# Side-chain replacements in a minibinder against an archaeal VRR-NUC domain-containing protein

The surface that the binder covered on this archaeal VRR-NUC domain-containing protein was a stretch of β-strands and neighbouring loops, with aromatic, aliphatic and charged side chains. The 64-residue minibinder lay across it with a long loop and its third and fourth helices. All structures and binding outcomes here were predicted, and none was measured.

Target sequence: MELRVPEKEIEYKASVGDDGNVVLKKKSKIKMGSKSRARGGQFELRVRKDLEEKGWTVDKWSNNVDLDLKKVVPCRRVFKRFGVGKGVMTIGTGFPDFVAFDRRDNLFEVIGIEVKTNGTLSREEKLKCSWLLEYGIFSQILIASKKQERKGGKVRVEYLDFLEIKKRMR

Starting binder sequence: MTPEELHRQTKERLTPEQQELLDKAVEKGRLRPPRTDDPDTDAAWYKNVFDVMKKKGLIEELIS

A model of the two together, with the target as the first chain:
């Protein structure tokens, strides 16, 4: 059973996505074991690029939250198929999707970023964000969503601080 | 659990390299520890943070 994170050392190609923006796609490998992401992964890569362009140090977060145990846990294992009779175990994404570091004077602030194209968190996801903030795992959590003012227009990444969402939850 | 005991138990769950990073980061005030009161969770946090910082070339800044 393969338990390794499959996305290391990935070569990328630029392409035009459904919204007309340039997106990075994982280069297909001839050998089995390559990983493809669903189309939602295109926006995730856009968010990472946007953060890096803004000068953030950002990478994938490799842990998740078990709300029953109240613990940080490794990402879930996911079996991924590549045709008939082919498959490997791979690592699911963490929650939140990314970690970023923002140095403010002497301290590195550890910031989580969850990518939600439509900007909507499930109840479980809201509970995870609340727990992560309450216990100081992250000092801030941002929800990255797609902002497009008109069909076919320029797509931007919009960031909403989860604390603003939490205030609305009561 | 006392903060001192939590710190000790968290630290013992780390590799020797990570223990040194923790000591230096704390000495320099570079990181704010989680408040979970669970050394397994705190150690997992440090491991992930240090792994990312090492991958992204931030270790020298973390400990200097």
């Amino acid at each position: 059973m393969e338990l390794r994170v499959p996305e290391k050392e990935i070569e990328y190609k630029a392409s035009v996505g459904d919204d007309g923006n340039v997106v990075l796609k994982k280069k297909s490998k001839i050998k089995m074991g390559s990983k493809s992401r669903a189309r939602g992964g295109q926006f995730e890569l856009r968010v990472r690029k946007d953060l890096e362009e803004k000068g953030w140090t950002v990478d994938k977060w490799s842990n998740n939250v078990d709300l029953d145990l109240k613990k940080v846990v490794p990402c879930r294992r996911v079996f991924k198929r590549f045709g008939v009779g082919k498959g490997v175990m791979t690592i699911g994404t963490g929650f939140p999707d990314f970690v970023a570091f923002d140095r403010r004077d002497n301290l590195f602030e550890v910031i989580g970023i969850e990518v939600k194209t439509n900007g909507t968190l499930s109840r479980e996801e809201k509970l995870k964000c609340s727990w992560l903030l309450e216990y100081g795992i992250f000092s801030q959590i941002l929800i990255a969503s797609k902002k497009q003012e008109r069909k076919g227009g320029k797509v931007r990444v919009e960031y909403l601080d989860f604390l603003e969402i939490k205030k609305r939850m009561r | 659990m006392t903060p001192e005991e939590l710190h000790r138990q968290t630290k013992e769950r780390l590799t020797p390299e990570q223990q040194e990073l923790l000591d230096k980061a704390v000495e320099k005030g570079r990181l704010r520890p989680p408040r979970t009161d669970d050394p397994d969770t705190d150690a997992a946090w440090y491991k992930n943070v240090f792994d990312v910082m090492k991958k992204k070339g931030l270790i020298e800044e973390l400990i200097s």

Each design was made from the best one so far, called the template, and compared with it.

1. Replacing threonine 41 with serine and asparagine 48 with valine was predicted to destabilize the complex greatly. Ser41 kept threonine's contacts with target Val72, whereas Val48 still rested on target Trp61 but lost the hydrogen bonds to Ser62 and Asn63. That pointed to position 48, although the replacements were not separated.

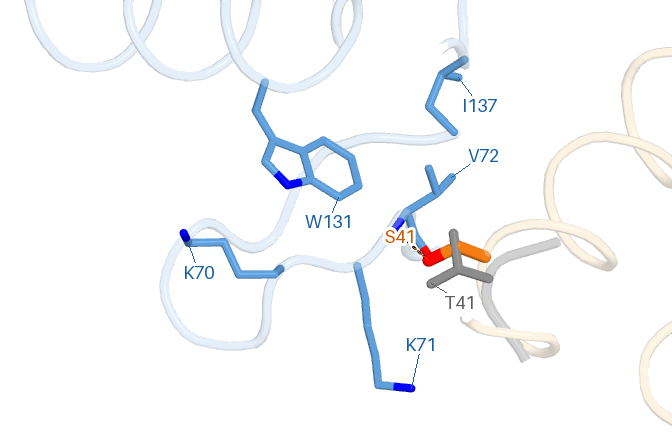
Threonine 41 to serine, with the old side chain gray, the new one orange, and target residues including Lys71 and Val72 blue. Here and below, any dashes link polar atoms that lie close in one sampled model; the description keeps to bonds found in a majority of the models.

2. Arginine 30 to tyrosine, with leucine 31 to methionine, scored far below the template. Tyr30 preserved the binder loop's backbone pairing with target Phe108 but gave up arginine's packing there and its hydrogen bonds to target Asn106. Residue 31 only grazed the target in either form, though it could have shared the blame.

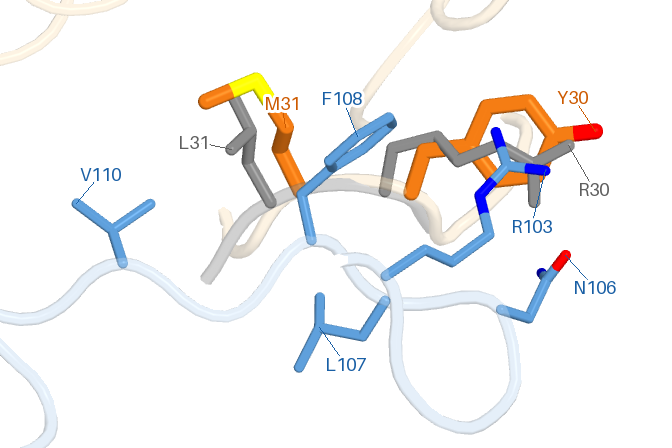
Arginine 30 to tyrosine and leucine 31 to methionine, near target Asn106, Leu107 and Phe108.

3. With valine 52 to glutamate, computed binding went down sharply. This third-helix position still touched target Val99 and Phe101, but now put a carboxylate beside target Asp59. Repulsion between the acids was the likely cost.

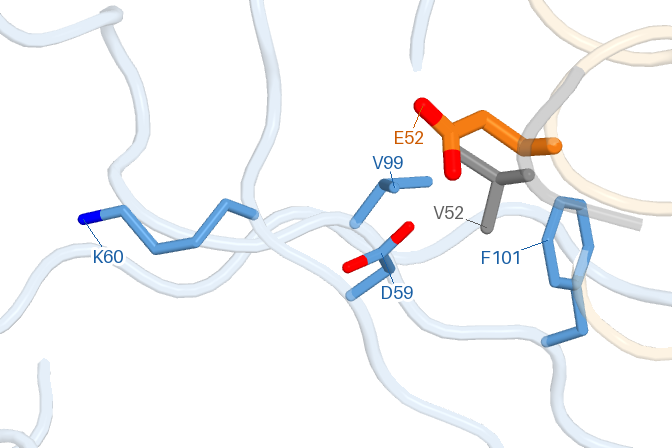
Valine 52 to glutamate, beside target Asp59, Val99 and Phe101.

4. Glycine 29 to leucine was predicted to be strongly deleterious. The glycine backbone had hydrogen-bonded to target Asn106, and the variant could not be placed reliably on the target. Perhaps the loop needed a conformation that only glycine adopts easily.

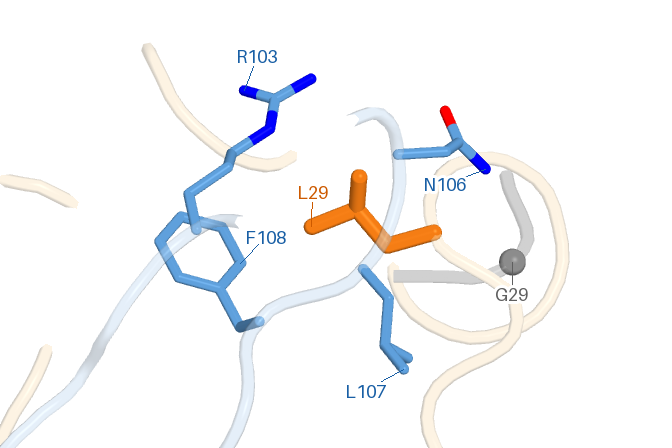
Glycine 29 to leucine, overlaid on the template's pose near target Asn106 and Phe108.

5. Methionine 53 to phenylalanine scored below the template. Both side chains lay against target Phe101 and Phe108, but binder Trp45 and Val49 now lost touch with target Trp61. The rigid ring may have shifted the helix where flexible methionine had fitted.

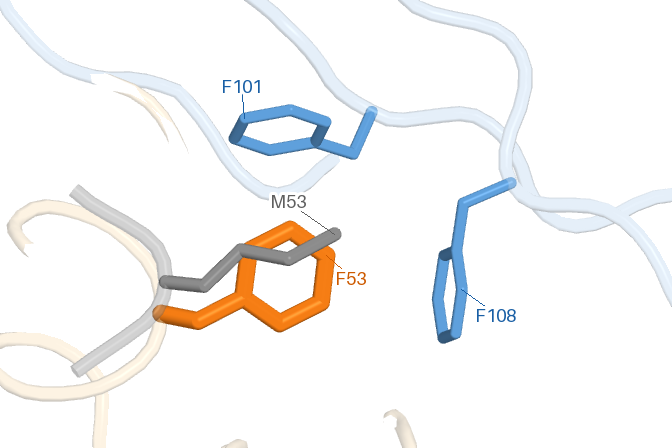
Methionine 53 to phenylalanine, with target Phe101 and Phe108.

6. Threonine 36 to lysine, in the long loop, sent computed binding far down. Threonine had nestled against target Tyr135 and Ile137. Lysine gained a hydrogen bond to the Tyr135 backbone but left Ile137, suggesting that a long, charged side chain suited this hydrophobic patch poorly.

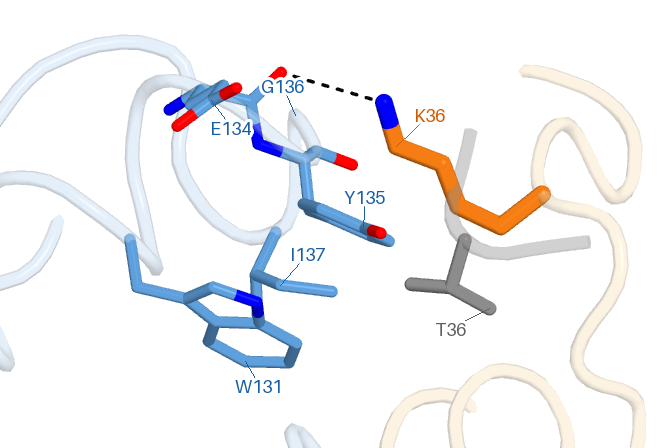
Threonine 36 to lysine, near target Tyr135 and Ile137.

7. Leucine 62 to glutamine was predicted to destabilize the complex severely. From the fourth helix, leucine had covered target Phe108, while glutamine found no lasting partner. The polar amide was presumably a poor substitute against that ring.

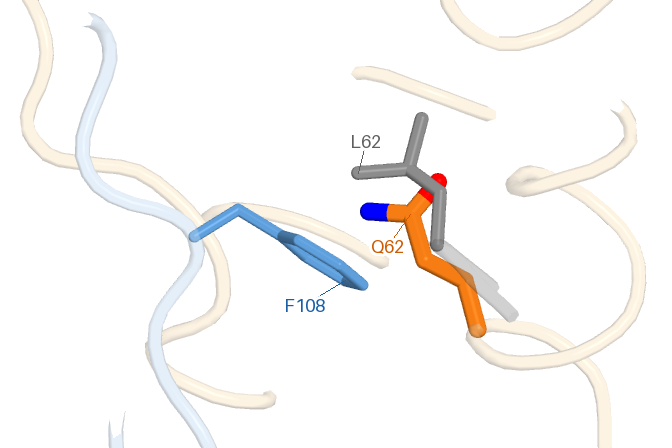
Leucine 62 to glutamine, with target Phe108.

8. Changing aspartate 38 to serine lowered computed binding. The loop lost its salt bridge to target Lys71, and the bridge from binder Asp40 to the same lysine went too. The acids seemed to hold that lysine together.

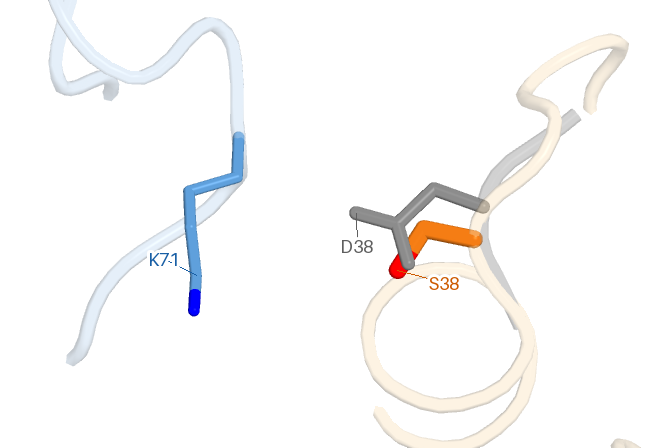
Aspartate 38 to serine, with target Lys71.

9. Arginine 30 to isoleucine scored far below the template. As with tyrosine, the backbone pairing with target Phe108 survived, but the hydrogen bonds to target Asn106 vanished, as did binder Arg32's salt bridge to target Glu109. Arginine's reach and polar tip apparently outweighed its closeness to the like charge of target Arg103.

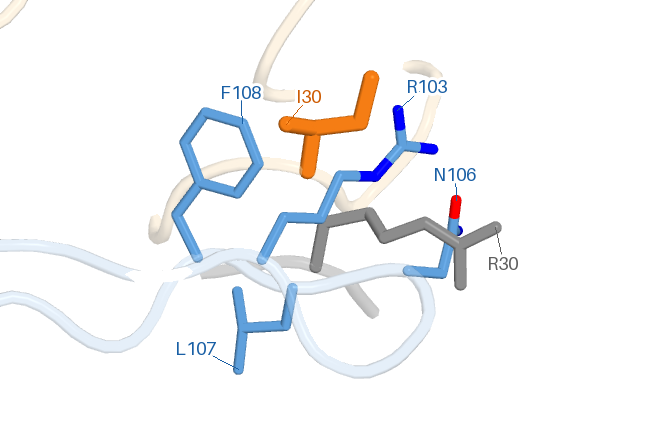
Arginine 30 to isoleucine, near target Arg103, Asn106 and Phe108.

10. Valine 52 to serine was predicted to stabilize the complex, and this design became the template. Serine let go of target Val99, stayed against Phe101 and hydrogen-bonded to Asp59. A small, neutral donor appeared to suit that acid better than either valine or the glutamate tried earlier.

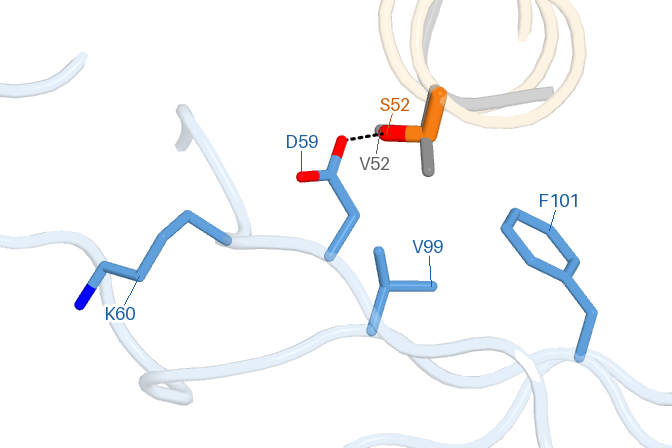
Valine 52 to serine, beside target Asp59, Val99 and Phe101.

11. Threonine 41 to valine was predicted to be deleterious. Valine has nearly the same shape and still leaned on target Val72, but it had no hydroxyl to bond to that residue's backbone. This probably explained the decline, along with the loss of binder Asp40's salt bridge to target Lys71.

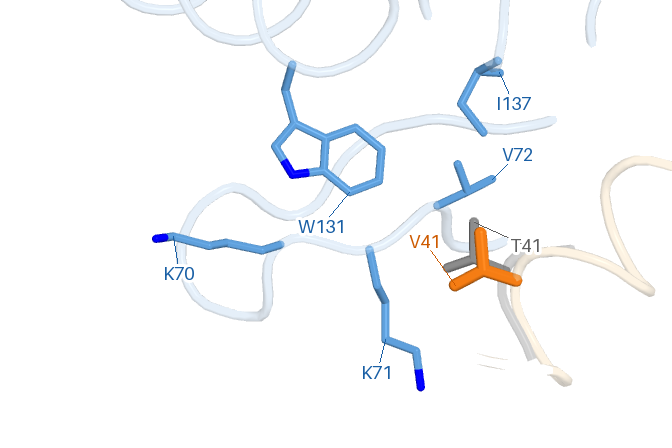
Threonine 41 to valine, near target Lys71 and Val72.

12. Arginine 30 to asparagine, combined with threonine 36 to tryptophan, scored far below the template. The original residues had engaged target Asn106, Phe108 and Tyr135. No dependable binding arrangement emerged for the variant, so there were no new contacts to show which loop replacement mattered more.

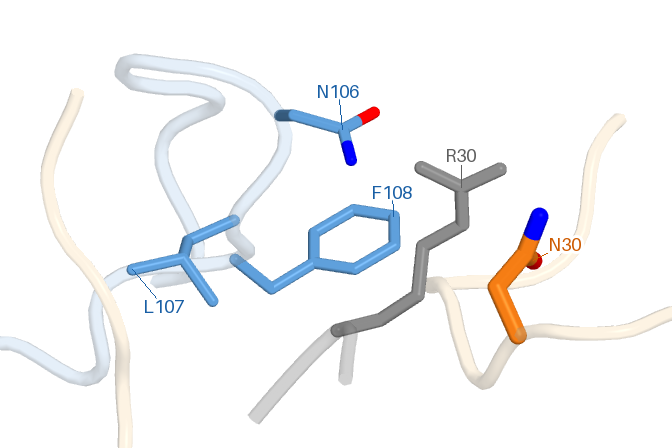
Arginine 30 to asparagine, overlaid on the template's pose near target Asn106, Leu107 and Phe108.

13. With asparagine 48 to aspartate and leucine 62 to isoleucine, computed binding fell steeply. Asp48 gained hydrogen bonds to target Ser62 and Asn63, but binder Ile62 came away from target Phe108. That echoed the glutamine design and suggested that leucine's shape mattered, though a penalty from the new charge could not be excluded.

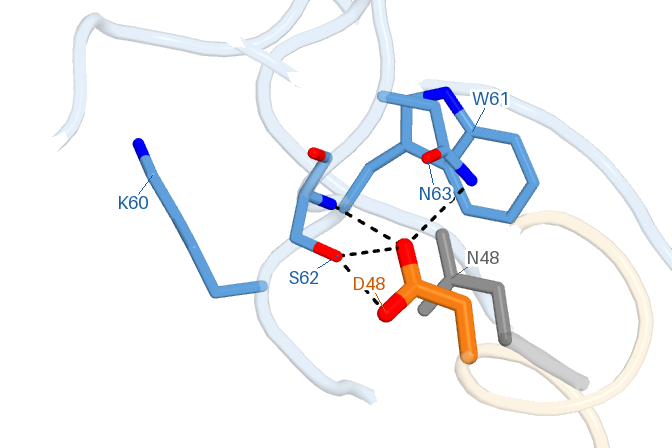
Asparagine 48 to aspartate, beside target Trp61, Ser62 and Asn63.

14. Tryptophan 45 to phenylalanine, together with asparagine 48 to serine, was predicted to be beneficial, and both joined Ser52 in the template. Phe45 kept the packing against target Trp61, Val110 and Ile137, without tryptophan's hydrogen bond to the Ile137 backbone. Ser48 hydrogen-bonded to target Ser62 and Asn63, while binder Ala44 and Val49 settled onto target Val72 and Trp61, respectively. The smaller side chains may have let the helix sit more snugly, but neither could be credited alone.

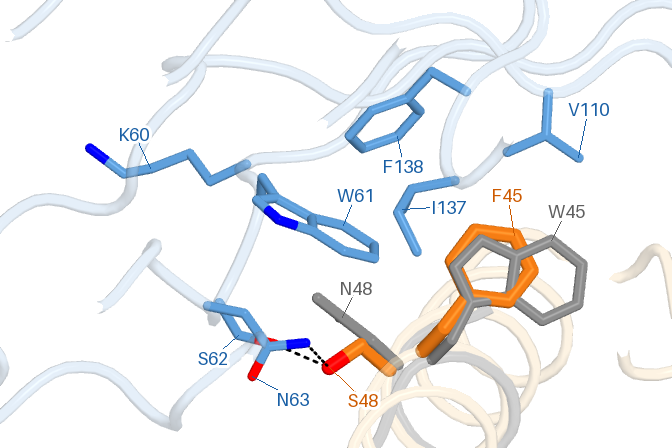
Tryptophan 45 to phenylalanine and asparagine 48 to serine, with target Trp61, Ser62, Asn63, Val110 and Ile137.

15. Lysine 55 to arginine was predicted to be neutral and was not kept. Arginine maintained the salt bridge from the third helix to target Asp59, without lysine's packing against it. The positive charge seemed to be what counted.

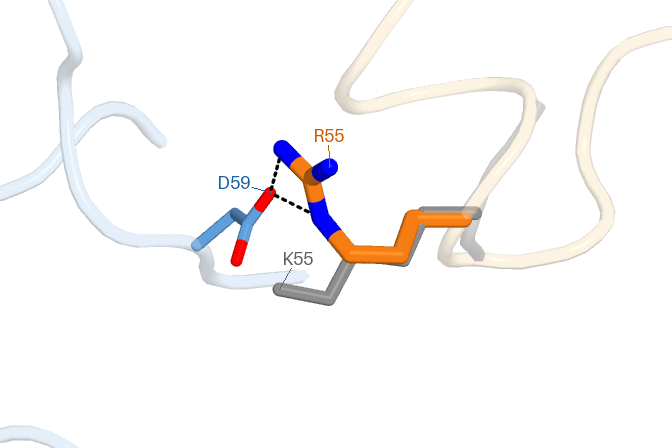
Lysine 55 to arginine, with target Asp59.

16. Leucine 31 to isoleucine, paired with leucine 58 to isoleucine, scored below the template. Ile31 remained at the fringe of the interface, and Ile58 added target Phe108 to its contacts with Thr57 and Phe101, while binder Arg30 stopped packing against Phe108. These small shifts did not clearly explain the result.

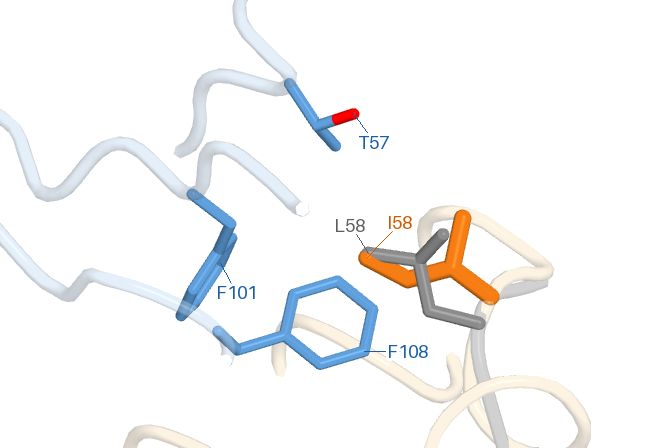
Leucine 58 to isoleucine, near target Thr57, Phe101 and Phe108.

17. Glutamate 61 to aspartate left computed binding about the same, so the template stood. From the fourth helix, the shorter acid still formed a salt bridge with target Arg103 and touched Phe108, so either length appeared adequate.

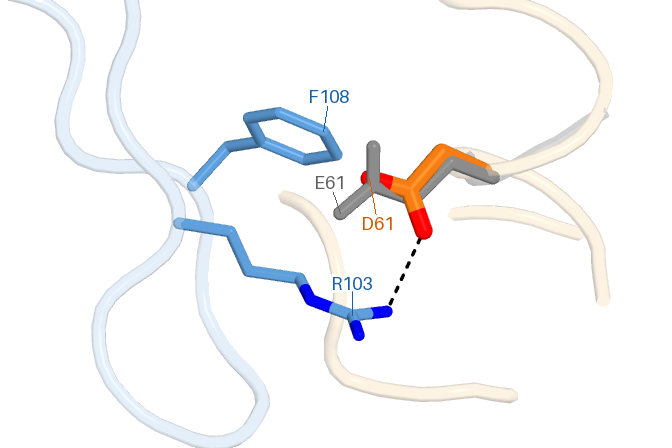
Glutamate 61 to aspartate, with target Arg103 and Phe108.

18. Histidine 7 to asparagine, with lysine 47 to alanine, scored about level with the template and was not carried forward. These positions, in the first and third helices, had no persistent contact with the target before or after.

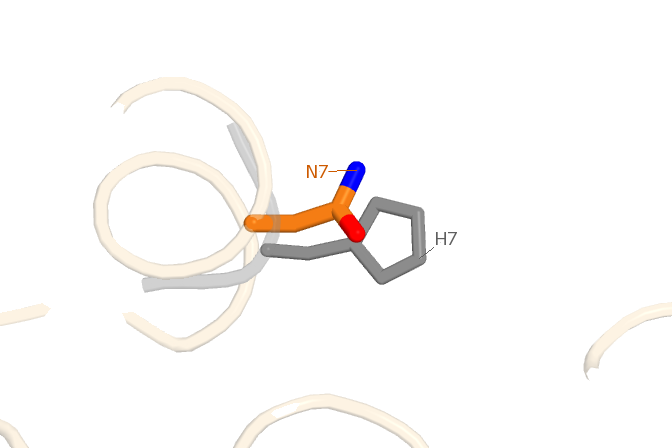
Histidine 7 to asparagine, with no target residue near enough to be drawn.

The best design overall was design 14, which carried tryptophan 45 to phenylalanine, asparagine 48 to serine and valine 52 to serine. It scored far above the starting binder, and its interface was predicted with confidence.

Final binder sequence: MTPEELHRQTKERLTPEQQELLDKAVEKGRLRPPRTDDPDTDAAFYKSVFDSMKKKGLIEELIS

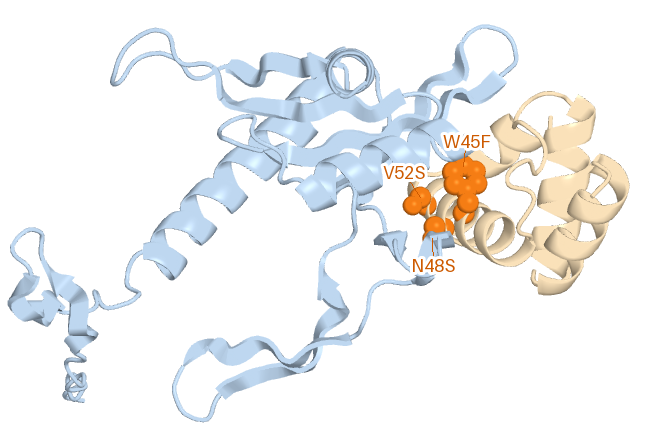
The final complex, with the target pale blue, the binder pale orange and the side chains that differ from the start as orange spheres.

Taken together, the predictions favored a binder that covered the target's aromatic residues with well-fitted hydrophobic side chains. Binder Phe45 and Val49 lay on target Trp61, Met53 and Leu58 on target Phe101, and Met53 and Leu62 on target Phe108. Among these, the predictions favored small hydroxyl-bearing residues along the third helix: Thr41 for the backbone of target Val72, Ser52 for target Asp59, and Ser48, tested only alongside Phe45, for target Ser62 and Asn63.

Around that core, the favored design matched the target's charges, with Asp38 facing target Lys71, lysine or arginine at 55 facing target Asp59, and either acid at 61 facing target Arg103. Its loop kept Gly29 and Arg30 by target Asn106, and Thr36 near target Tyr135. The binder changes to avoid, by prediction, were an acid at 52, a ring at 53, glutamine and possibly isoleucine at 62, loss of the hydroxyl at 41 or the charge at 38, a bulky side chain at 29 or 36, and giving up the arginine at 30.